# Maturing a Three-Helix Minibinder Against an HMA Domain, Mutation by Mutation

The surface covered here is mostly one helix of the target, where a histidine and a tyrosine lead into a patch of acidic side chains, with nearby loops at the edge. The target is an HMA domain-containing protein from Bacteria, and the binder is an 80-residue minibinder made of three helices. All structures and binding outcomes below were computed; none was measured.

Target sequence: MPRPPAFGGMRLQPGSRSKRPSPRSATRLRNRYMEKKIVKIPAIGGHYSLIEMRDELSLLEGVKDVKVDITTKQARFIWETPATWEKIKERISAIGYPPQE

Starting binder sequence: NPISLEQLEREIEELKERIRRLMKKAGSSEEGRRRLRRLIMIYMFLKYVKRKWKEEGRPPGEELSDEELEELEKEFKKAQ

Structure prediction before any mutation:
């Protein structure tokens, strides 16, 4: 059985420790901008929705943070290249969290 | 914000219903089965947290001990 993903406070964030804090590639020099989007996702049901979205998005290179507000049903995504909003939106929509744009 | 026991219980019931709906729709697709497995794992984790909370009068700490992790793994195997 795989180790549980980042449930509760036991978590090492998936991939964050393995991501180099000082990238040295020419790619990182040209594309270090982090982008942010806040959207409403009516399907958010609770803290489990955040866990599910984080686990799905851990497969995308460049996604840096996901937070949700379960009262307002808003989610905040932070990413950098090579991730794009279109890829993030596609992935979360596929698992049942389509954003309202 | 910290979850309350009441909120945890509501989330468990909501997730259970979501799993039931997905089971009806998942069919034989590998993506549907993978998503279903993930939701079941989250559901079992939340039930474990609820059980420990009721047994100890407080939620588990943010970090699970090795013993707690082994216990959770055994419950996942039984659910398989």
């Amino acid at each position: 059985m795989p180790r549980p993903p980042a449930f509760g406070g036991m978590r090492l964030q998936p991939g964050s420790r393995s991501k180099r804090p000082s990238p040295r590639s020419a790619t990182r020099l040209r594309n270090r901008y982090m982008e942010k989007k806040i959207v409403k996702i009516p399907a958010i049901g609770g803290h489990y929705s955040l866990i599910e979205m984080r686990d799905e998005l851990s497969l995308l290179e460049g996604v840096k943070d996901v937070k949700v507000d379960i009262t307002t049903k808003q989610a905040r995504f932070i990413w950098e290249t090579p991730a794009t909003w279109e890829k993030i939106k596609e992935r979360i929509s596929a698992i049942g969290y389509p954003p309202q744009e | 914000n910290p979850i309350s026991l009441e909120q945890l219980e509501r989330e468990i019931e909501e997730l259970k219903e979501r799993i039931r709906r997905l089971m009806k729709k998942a069919g034989s697709s590998e993506e549907g089965r993978r998503r279903l497995r993930r939701l079941i794992m989250i559901y079992m984790f939340l039930k474990y947290v609820k059980r420990k909370w009721k047994e100890e009068g407080r939620p588990p700490g943010e970090e699970l001990s090795d013993e707690e992790l082994e216990e959770l793994e055994k419950e996942f195997k039984k659910a398989q």

In the starting model, the binder's Glu11 hydrogen-bonded with the target's His47 and Tyr48, while its Arg35 and Arg38 paired with the acidic Glu52, Asp55 and Glu56. Between these groups, the binder's Ile42 lay against the target's Tyr48 and Ile51. Each candidate below was built from the running best, meaning the best-ranked design up to that point, and was compared with it.

## 1. Arginine 18 to leucine

Position 18 is on the binder's first helix. What arginine 18 to leucine was predicted to produce, where the target is concerned, was tighter binding. Arg18 had made only light contacts, spread over the target's Ala43, Tyr48, Glu52, Ile95 and Tyr97. Leu18 kept just a light touch on Tyr48, while the binder's Arg35 settled more closely against Glu52. A nonpolar side chain probably suits the spot beside Tyr48 better than a charged one. The mutation was carried forward.

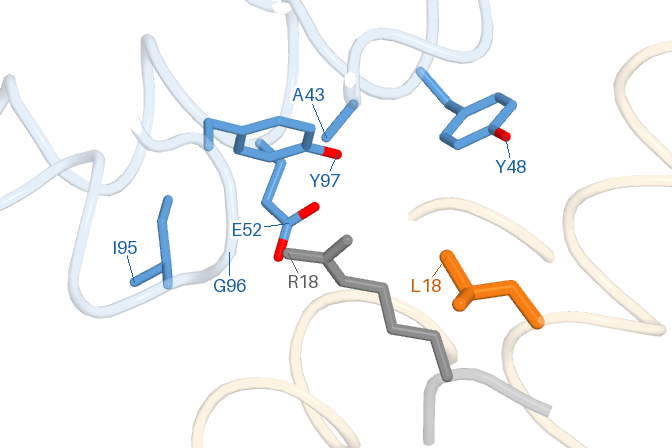
Arginine 18 to leucine, with the old side chain in gray, the new one in orange and target residues including Tyr48 and Glu52 in blue. Each close-up shows one of several predicted models, with close polar atoms joined by dashes; some don't hold up in repeat predictions, and the text doesn't count them.

## 2. Leucine 46 to phenylalanine

This mutation falls on the second helix. Once leucine 46 to phenylalanine was in the sequence, affinity was predicted to be higher. Leu46 had only grazed the target's Met10, Tyr48 and Ile51; Phe46 lay firmly against all three. The binder's Ile42 gave up its contact with Glu52 in exchange. The likely reason is size: the larger aromatic ring covers more of this nonpolar patch. The candidate became the running best.

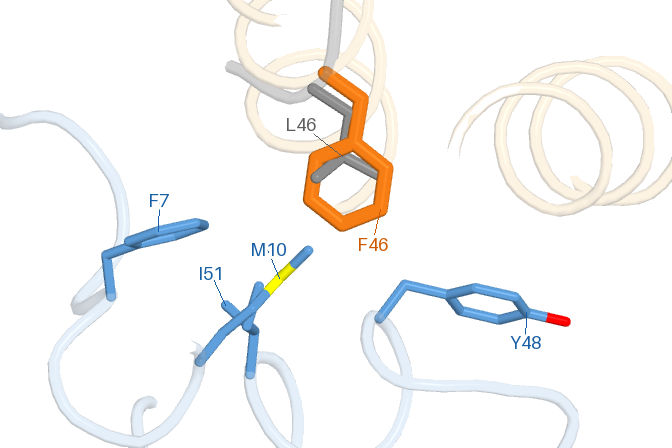
Leucine 46 to phenylalanine, beside the target's Phe7, Met10, Tyr48 and Ile51.

## 3. Lysine 77 to arginine

Position 77 lies near the end of the third helix. Lysine 77 to arginine on the target: a probable wash, according to the prediction. Neither Lys77 nor Arg77 held a lasting contact with the target, and both carry a positive charge, so little about the interface had reason to change. The running best was kept.

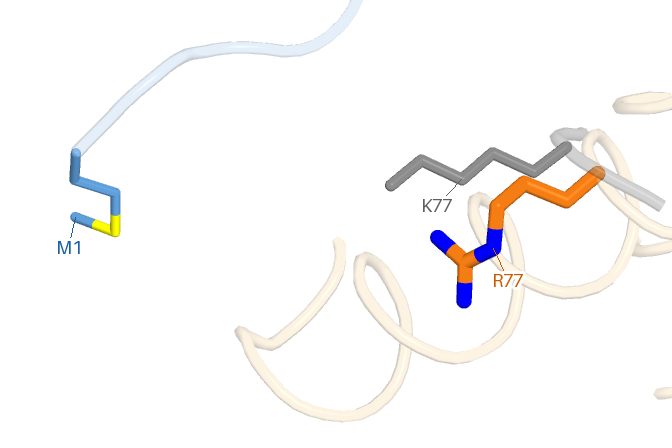
Lysine 77 to arginine, with the target's Met1 nearby.

## 4. Arginine 35 to alanine

Arg35 sits on the second helix. What arginine 35 to alanine was predicted to produce, where the target is concerned, was much weaker binding. Arg35 had formed a salt bridge with the target's Glu52, and its side chain had hydrogen-bonded to the backbone of Ile95 while resting against that residue. The model of the alanine variant was too uncertain to read contacts from. Alanine has no charge to offer Glu52, which probably accounts for much of the loss. The mutation was dropped.

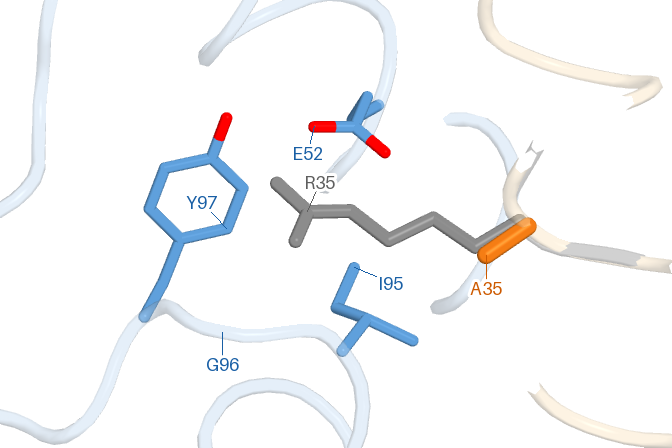
Arginine 35 to alanine, laid onto the earlier design's pose, near the target's Glu52 and Ile95.

## 5. Glutamic acid 14 to glutamine

Position 14 is on the first helix. Once glutamic acid 14 to glutamine was in the sequence, affinity was predicted to be essentially unchanged. Glu14 had brushed the target's Gly45 and Tyr48, and Gln14 pressed more closely on Tyr48. Swapping a charged side chain for a neutral one of similar size seems to matter little here, perhaps because no charged partner was engaged. The running best stood.

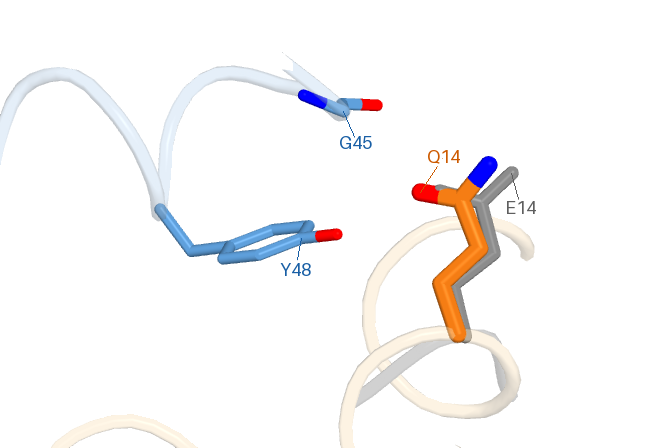
Glutamic acid 14 to glutamine, beside the target's Gly45 and Tyr48.

## 6. Arginine 35 to tyrosine

This candidate returned to position 35 with a large aromatic side chain. Arginine 35 to tyrosine on the target: probable impairment, and a large one by prediction. The salt bridge to Glu52 and the contacts with Ile95 belonged to the arginine, and the tyrosine variant gave no reliable model to show what replaced them. Tyrosine has bulk but no positive charge, so size alone probably cannot stand in for arginine. The mutation was not kept.

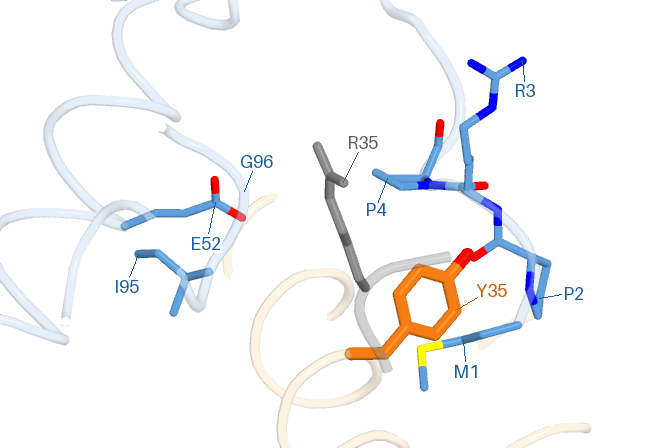
Arginine 35 to tyrosine, near the target's Glu52 and Ile95.

## 7. Lysine 77 to phenylalanine

Here the third-helix lysine gave way to an aromatic residue. What lysine 77 to phenylalanine was predicted to produce, where the target is concerned, was nearly unaltered binding. Lys77 had no lasting contact with the target, and Phe77 found none either. With no partner in reach, the change from charged to nonpolar probably had little to act on. The running best carried on unchanged.

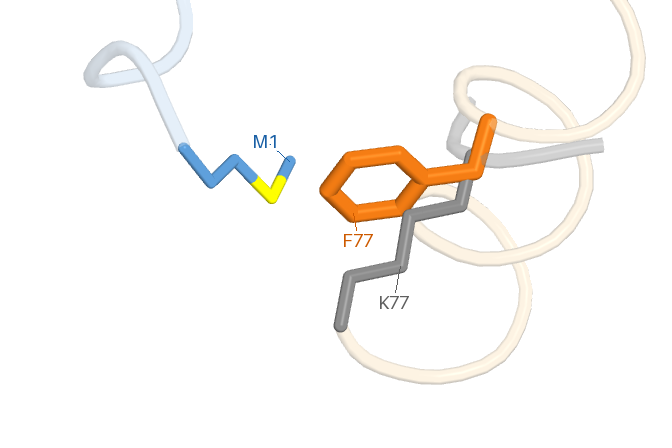
Lysine 77 to phenylalanine, with the target's Met1 nearby.

## 8. Leucine 15 to alanine, arginine 35 to glutamic acid, glutamic acid 62 to asparagine and lysine 77 to arginine

These mutations touched all three helices and the loop holding residue 62. Once the four were in the sequence together, affinity was predicted to be far lower. Before the change, Leu15 lay against the target's Tyr48, Arg35 held Glu52 and Ile95, and Glu62 formed a salt bridge with the target's Arg11; Lys77 had no steady contact. The new model was too uncertain to show what survived. Glutamic acid at 35 would put a negative charge opposite Glu52, a plausible source of harm, but the individual shares cannot be separated. None of the four was kept.

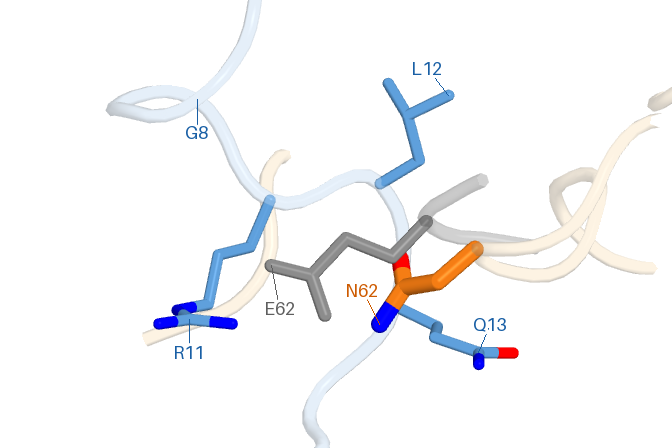
Glutamic acid 62 to asparagine, one of the four mutations, laid onto the earlier design's pose near the target's Arg11.

## 9. Proline 2 to glutamine

Position 2 is in the loop that opens the binder chain. Proline 2 to glutamine on the target: a probable wash, by prediction. Pro2 had only skimmed the target's Arg11 and Gln13, and Gln2 held no steady contact. Such slight contacts were probably worth little to begin with. The running best remained in place.

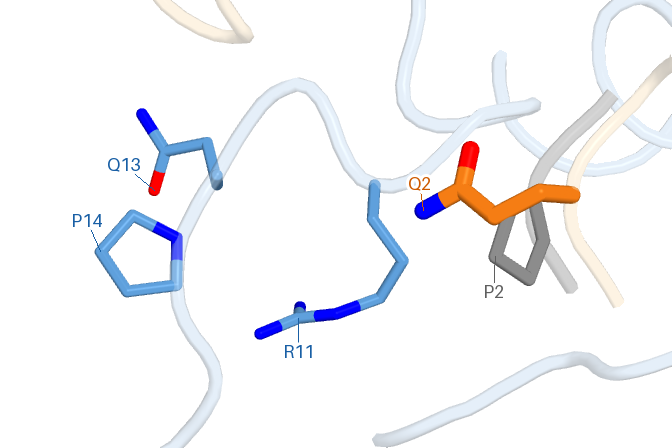
Proline 2 to glutamine, near the target's Arg11, Gln13 and Pro14.

## 10. Leucine 18 to glutamine

This mutation revisited the leucine introduced at position 18. What leucine 18 to glutamine was predicted to produce, where the target is concerned, was weaker binding. Leu18 had touched Tyr48 lightly; Gln18 made a hydrogen bond to it. The extra bond did not pay off, perhaps because a polar side chain is a poorer fit for this spot than a nonpolar one. Leu18 stayed.

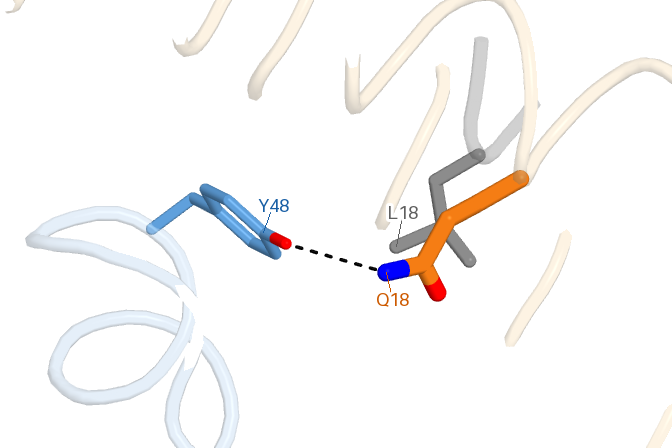
Leucine 18 to glutamine, beside the target's Tyr48.

## 11. Glutamic acid 14 to lysine

Position 14 now received the opposite charge. Once glutamic acid 14 to lysine was in the sequence, affinity was predicted to be about the same. In place of Glu14's light contacts, the side chain of Lys14 hydrogen-bonded to the backbone of the target's Gly45 and lay against Tyr48. Those contacts look better on paper, yet the ranking hardly moved, and the model does not show why. Glu14 was retained.

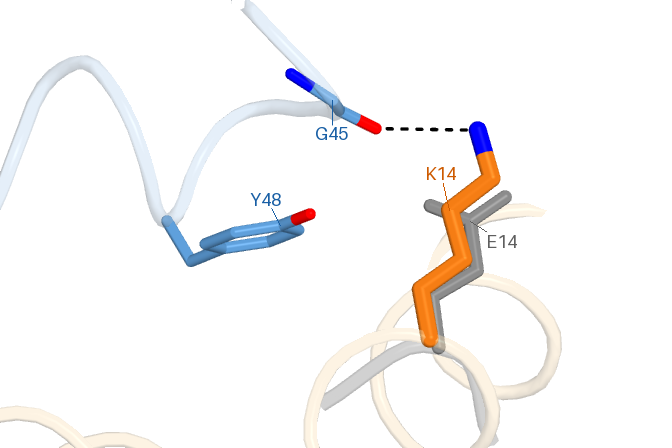
Glutamic acid 14 to lysine, beside the target's Gly45 and Tyr48.

## 12. Glutamic acid 11 to valine

Glu11 is on the first helix. Glutamic acid 11 to valine on the target: probable impairment, predicted to be severe. The side chain of Glu11 had hydrogen-bonded to the backbone of His47 and Tyr48 and to the side chain of His47, while also resting against Gly46. No dependable model emerged for the valine variant. Valine's side chain cannot form hydrogen bonds, so that network was probably lost. The running best kept Glu11.

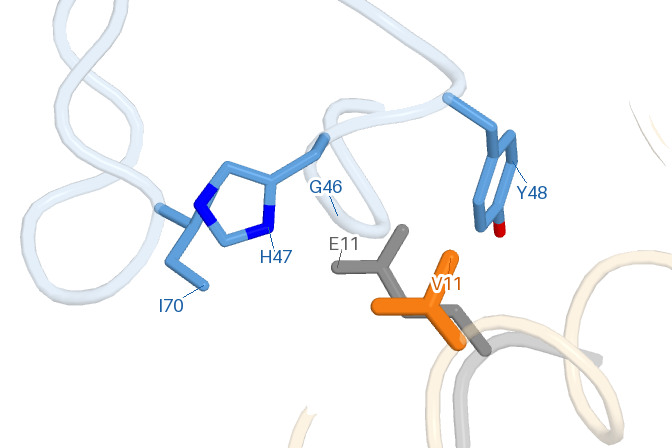
Glutamic acid 11 to valine, laid onto the earlier design's pose near the target's Gly46, His47 and Tyr48.

## 13. Proline 59 to lysine

Position 59 is in a binder loop. What proline 59 to lysine was predicted to produce, where the target is concerned, was tighter binding. Pro59 had barely met the target's Leu12, and Lys59 made no steady contact at all. The pose shifted, however: the binder's Asn1 now lay against His47, with its backbone hydrogen-bonded to that residue and its side chain to the backbone of Ile70. Phe45 lost its hold on Phe7. The gain may come from these distant changes, since nothing at position 59 explains it. Lys59 joined the running best.

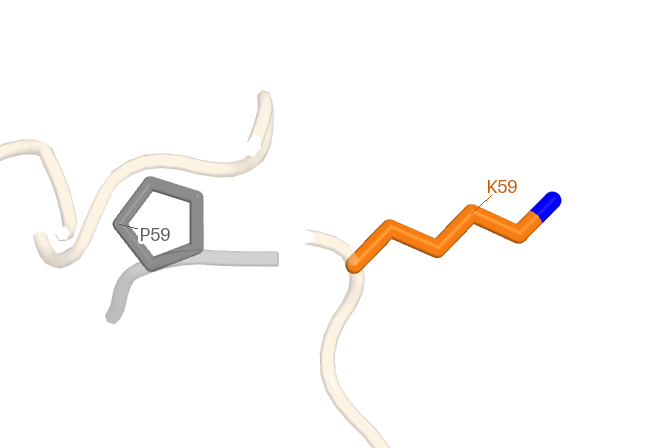
Proline 59 to lysine, with the old binder laid onto the new pose; no target residue is close enough to be drawn.

## 14. Glutamic acid 9 to lysine, glutamic acid 31 to alanine, lysine 47 to glutamic acid and leucine 69 to phenylalanine

These mutations were spread over the three helices, at positions without steady target contacts. Once all four were in the sequence, affinity was predicted to be about the same. Only position 69 gained a partner, with Phe69 lying against His47. Elsewhere, Glu14 pressed on Tyr48, and the salt bridge to the target's Arg54 passed from the binder's Glu70 to its Glu73. That exchange swaps one acidic partner for another, which may be why the sum changed so little. The set was left out.

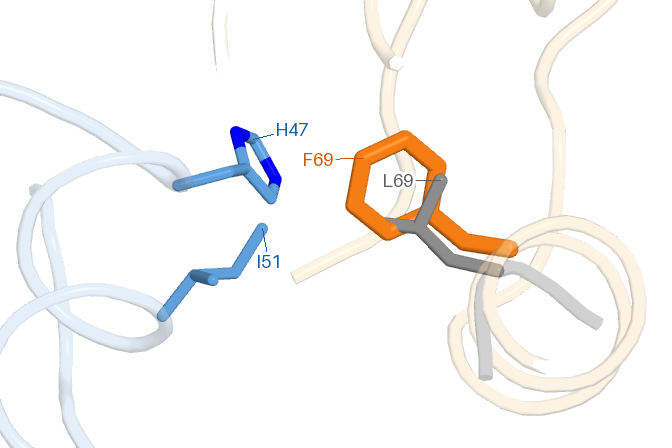
Leucine 69 to phenylalanine, one of the four mutations, near the target's His47 and Ile51.

## 15. Glutamic acid 13 to arginine

Position 13 is on the first helix. Glutamic acid 13 to arginine on the target: a probable wash, by prediction. Neither residue held a steady contact, so even a full reversal of charge seems to have had no close partner to help or offend. Glu13 stayed.

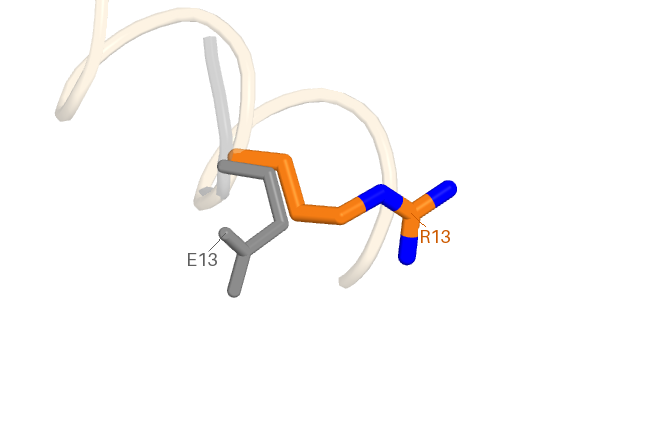
Glutamic acid 13 to arginine; no target residue is close enough to be drawn.

## 16. Asparagine 1 to alanine, glutamine 7 to aspartic acid, isoleucine 42 to methionine and glutamic acid 73 to proline

This candidate changed the opening loop and all three helices. What the four mutations were predicted to produce together, where the target is concerned, was much weaker binding. Ala1 kept the backbone hydrogen bond to His47 but lost the side-chain bond to Ile70's backbone. Asp7 lost a faint contact with His47, Met42 kept its predecessor's neighbors, and Pro73 no longer sat near Asp55. The binder's Arg38 gained a salt bridge with Glu52 but drew back from Asp55 and Glu56. Proline often disrupts helices, which may have contributed, but no single mutation can be blamed. All four were dropped.

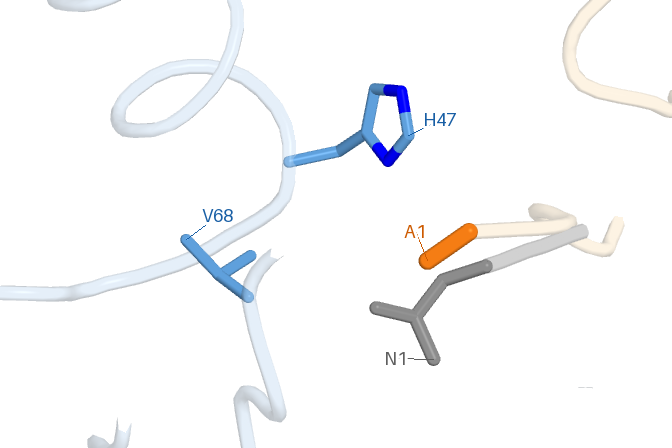
Asparagine 1 to alanine, one of the four mutations, with the old binder laid onto the new pose near the target's His47 and Val68.

## 17. Glutamic acid 14 to aspartic acid, glutamic acid 31 to leucine, leucine 69 to phenylalanine and lysine 77 to arginine

These mutations again spanned the three helices. Once the four were in the sequence, affinity was predicted to be higher. Asp14 traded Glu14's hydrogen bond to Tyr48 for close packing. Leu31 reached the target's Ala94, where Glu31 had touched nothing, and Phe69 lay against His47. Arg77 formed a salt bridge with Asp55, though it also sat near the like-charged Arg54. Added nonpolar contact is a reasonable explanation, but the credit belongs to the set. All four were carried forward.

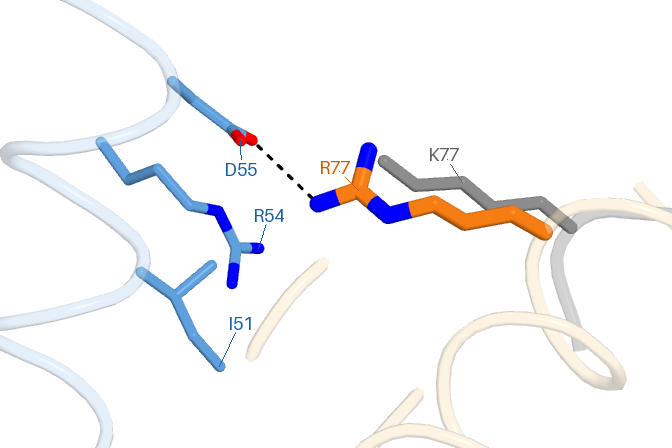
Lysine 77 to arginine, one of the four mutations, near the target's Ile51, Arg54 and Asp55.

## The overall best

The last candidate was the overall best, predicted to bind far more tightly than the starting design. It combined Leu18, Phe46 and Lys59 with Asp14, Leu31, Phe69 and Arg77.

Final binder sequence: NPISLEQLEREIEDLKELIRRLMKKAGSSELGRRRLRRLIMIYMFFKYVKRKWKEEGRKPGEELSDEEFEELEKEFRKAQ

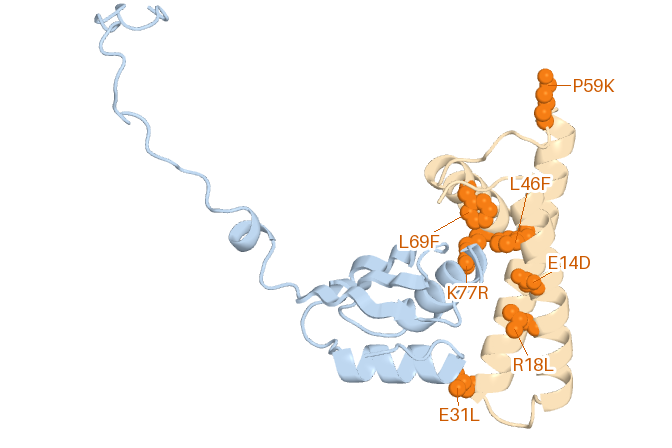
The whole final complex, with the target in pale blue, the binder in pale orange and the side chains that differ from the start as orange spheres.

## What this target wants from a binder

The predictions favored a binder that matched the target's helix patch by patch. Against acidic Glu52, they favored arginine at position 35: alanine and tyrosine each cost a great deal, and glutamic acid appeared in a set that failed badly. Arg38, facing Asp55 and Glu56, seemed to play a similar part but was never changed. Near His47 and Tyr48, position 11 needed a side chain able to hydrogen-bond, as glutamic acid does and valine cannot.

Around Tyr48, position 18 favored nonpolar leucine over arginine or glutamine, and position 46 favored a broad aromatic ring over leucine. Leu31 and Phe69 may extend this nonpolar contact, but they arrived together with other mutations, and Phe69 had also been part of a set that made no difference. Lys59 helped for reasons the contacts do not settle.

Positions 13 and 77 tolerated single changes of charge with little predicted effect, as position 14 did with glutamine and lysine, so they offer freedom more than leverage. What the predictions advise against is removing the positive charge at 35, giving up hydrogen bonding at 11, or placing a polar side chain at 18, even one that gains a hydrogen bond.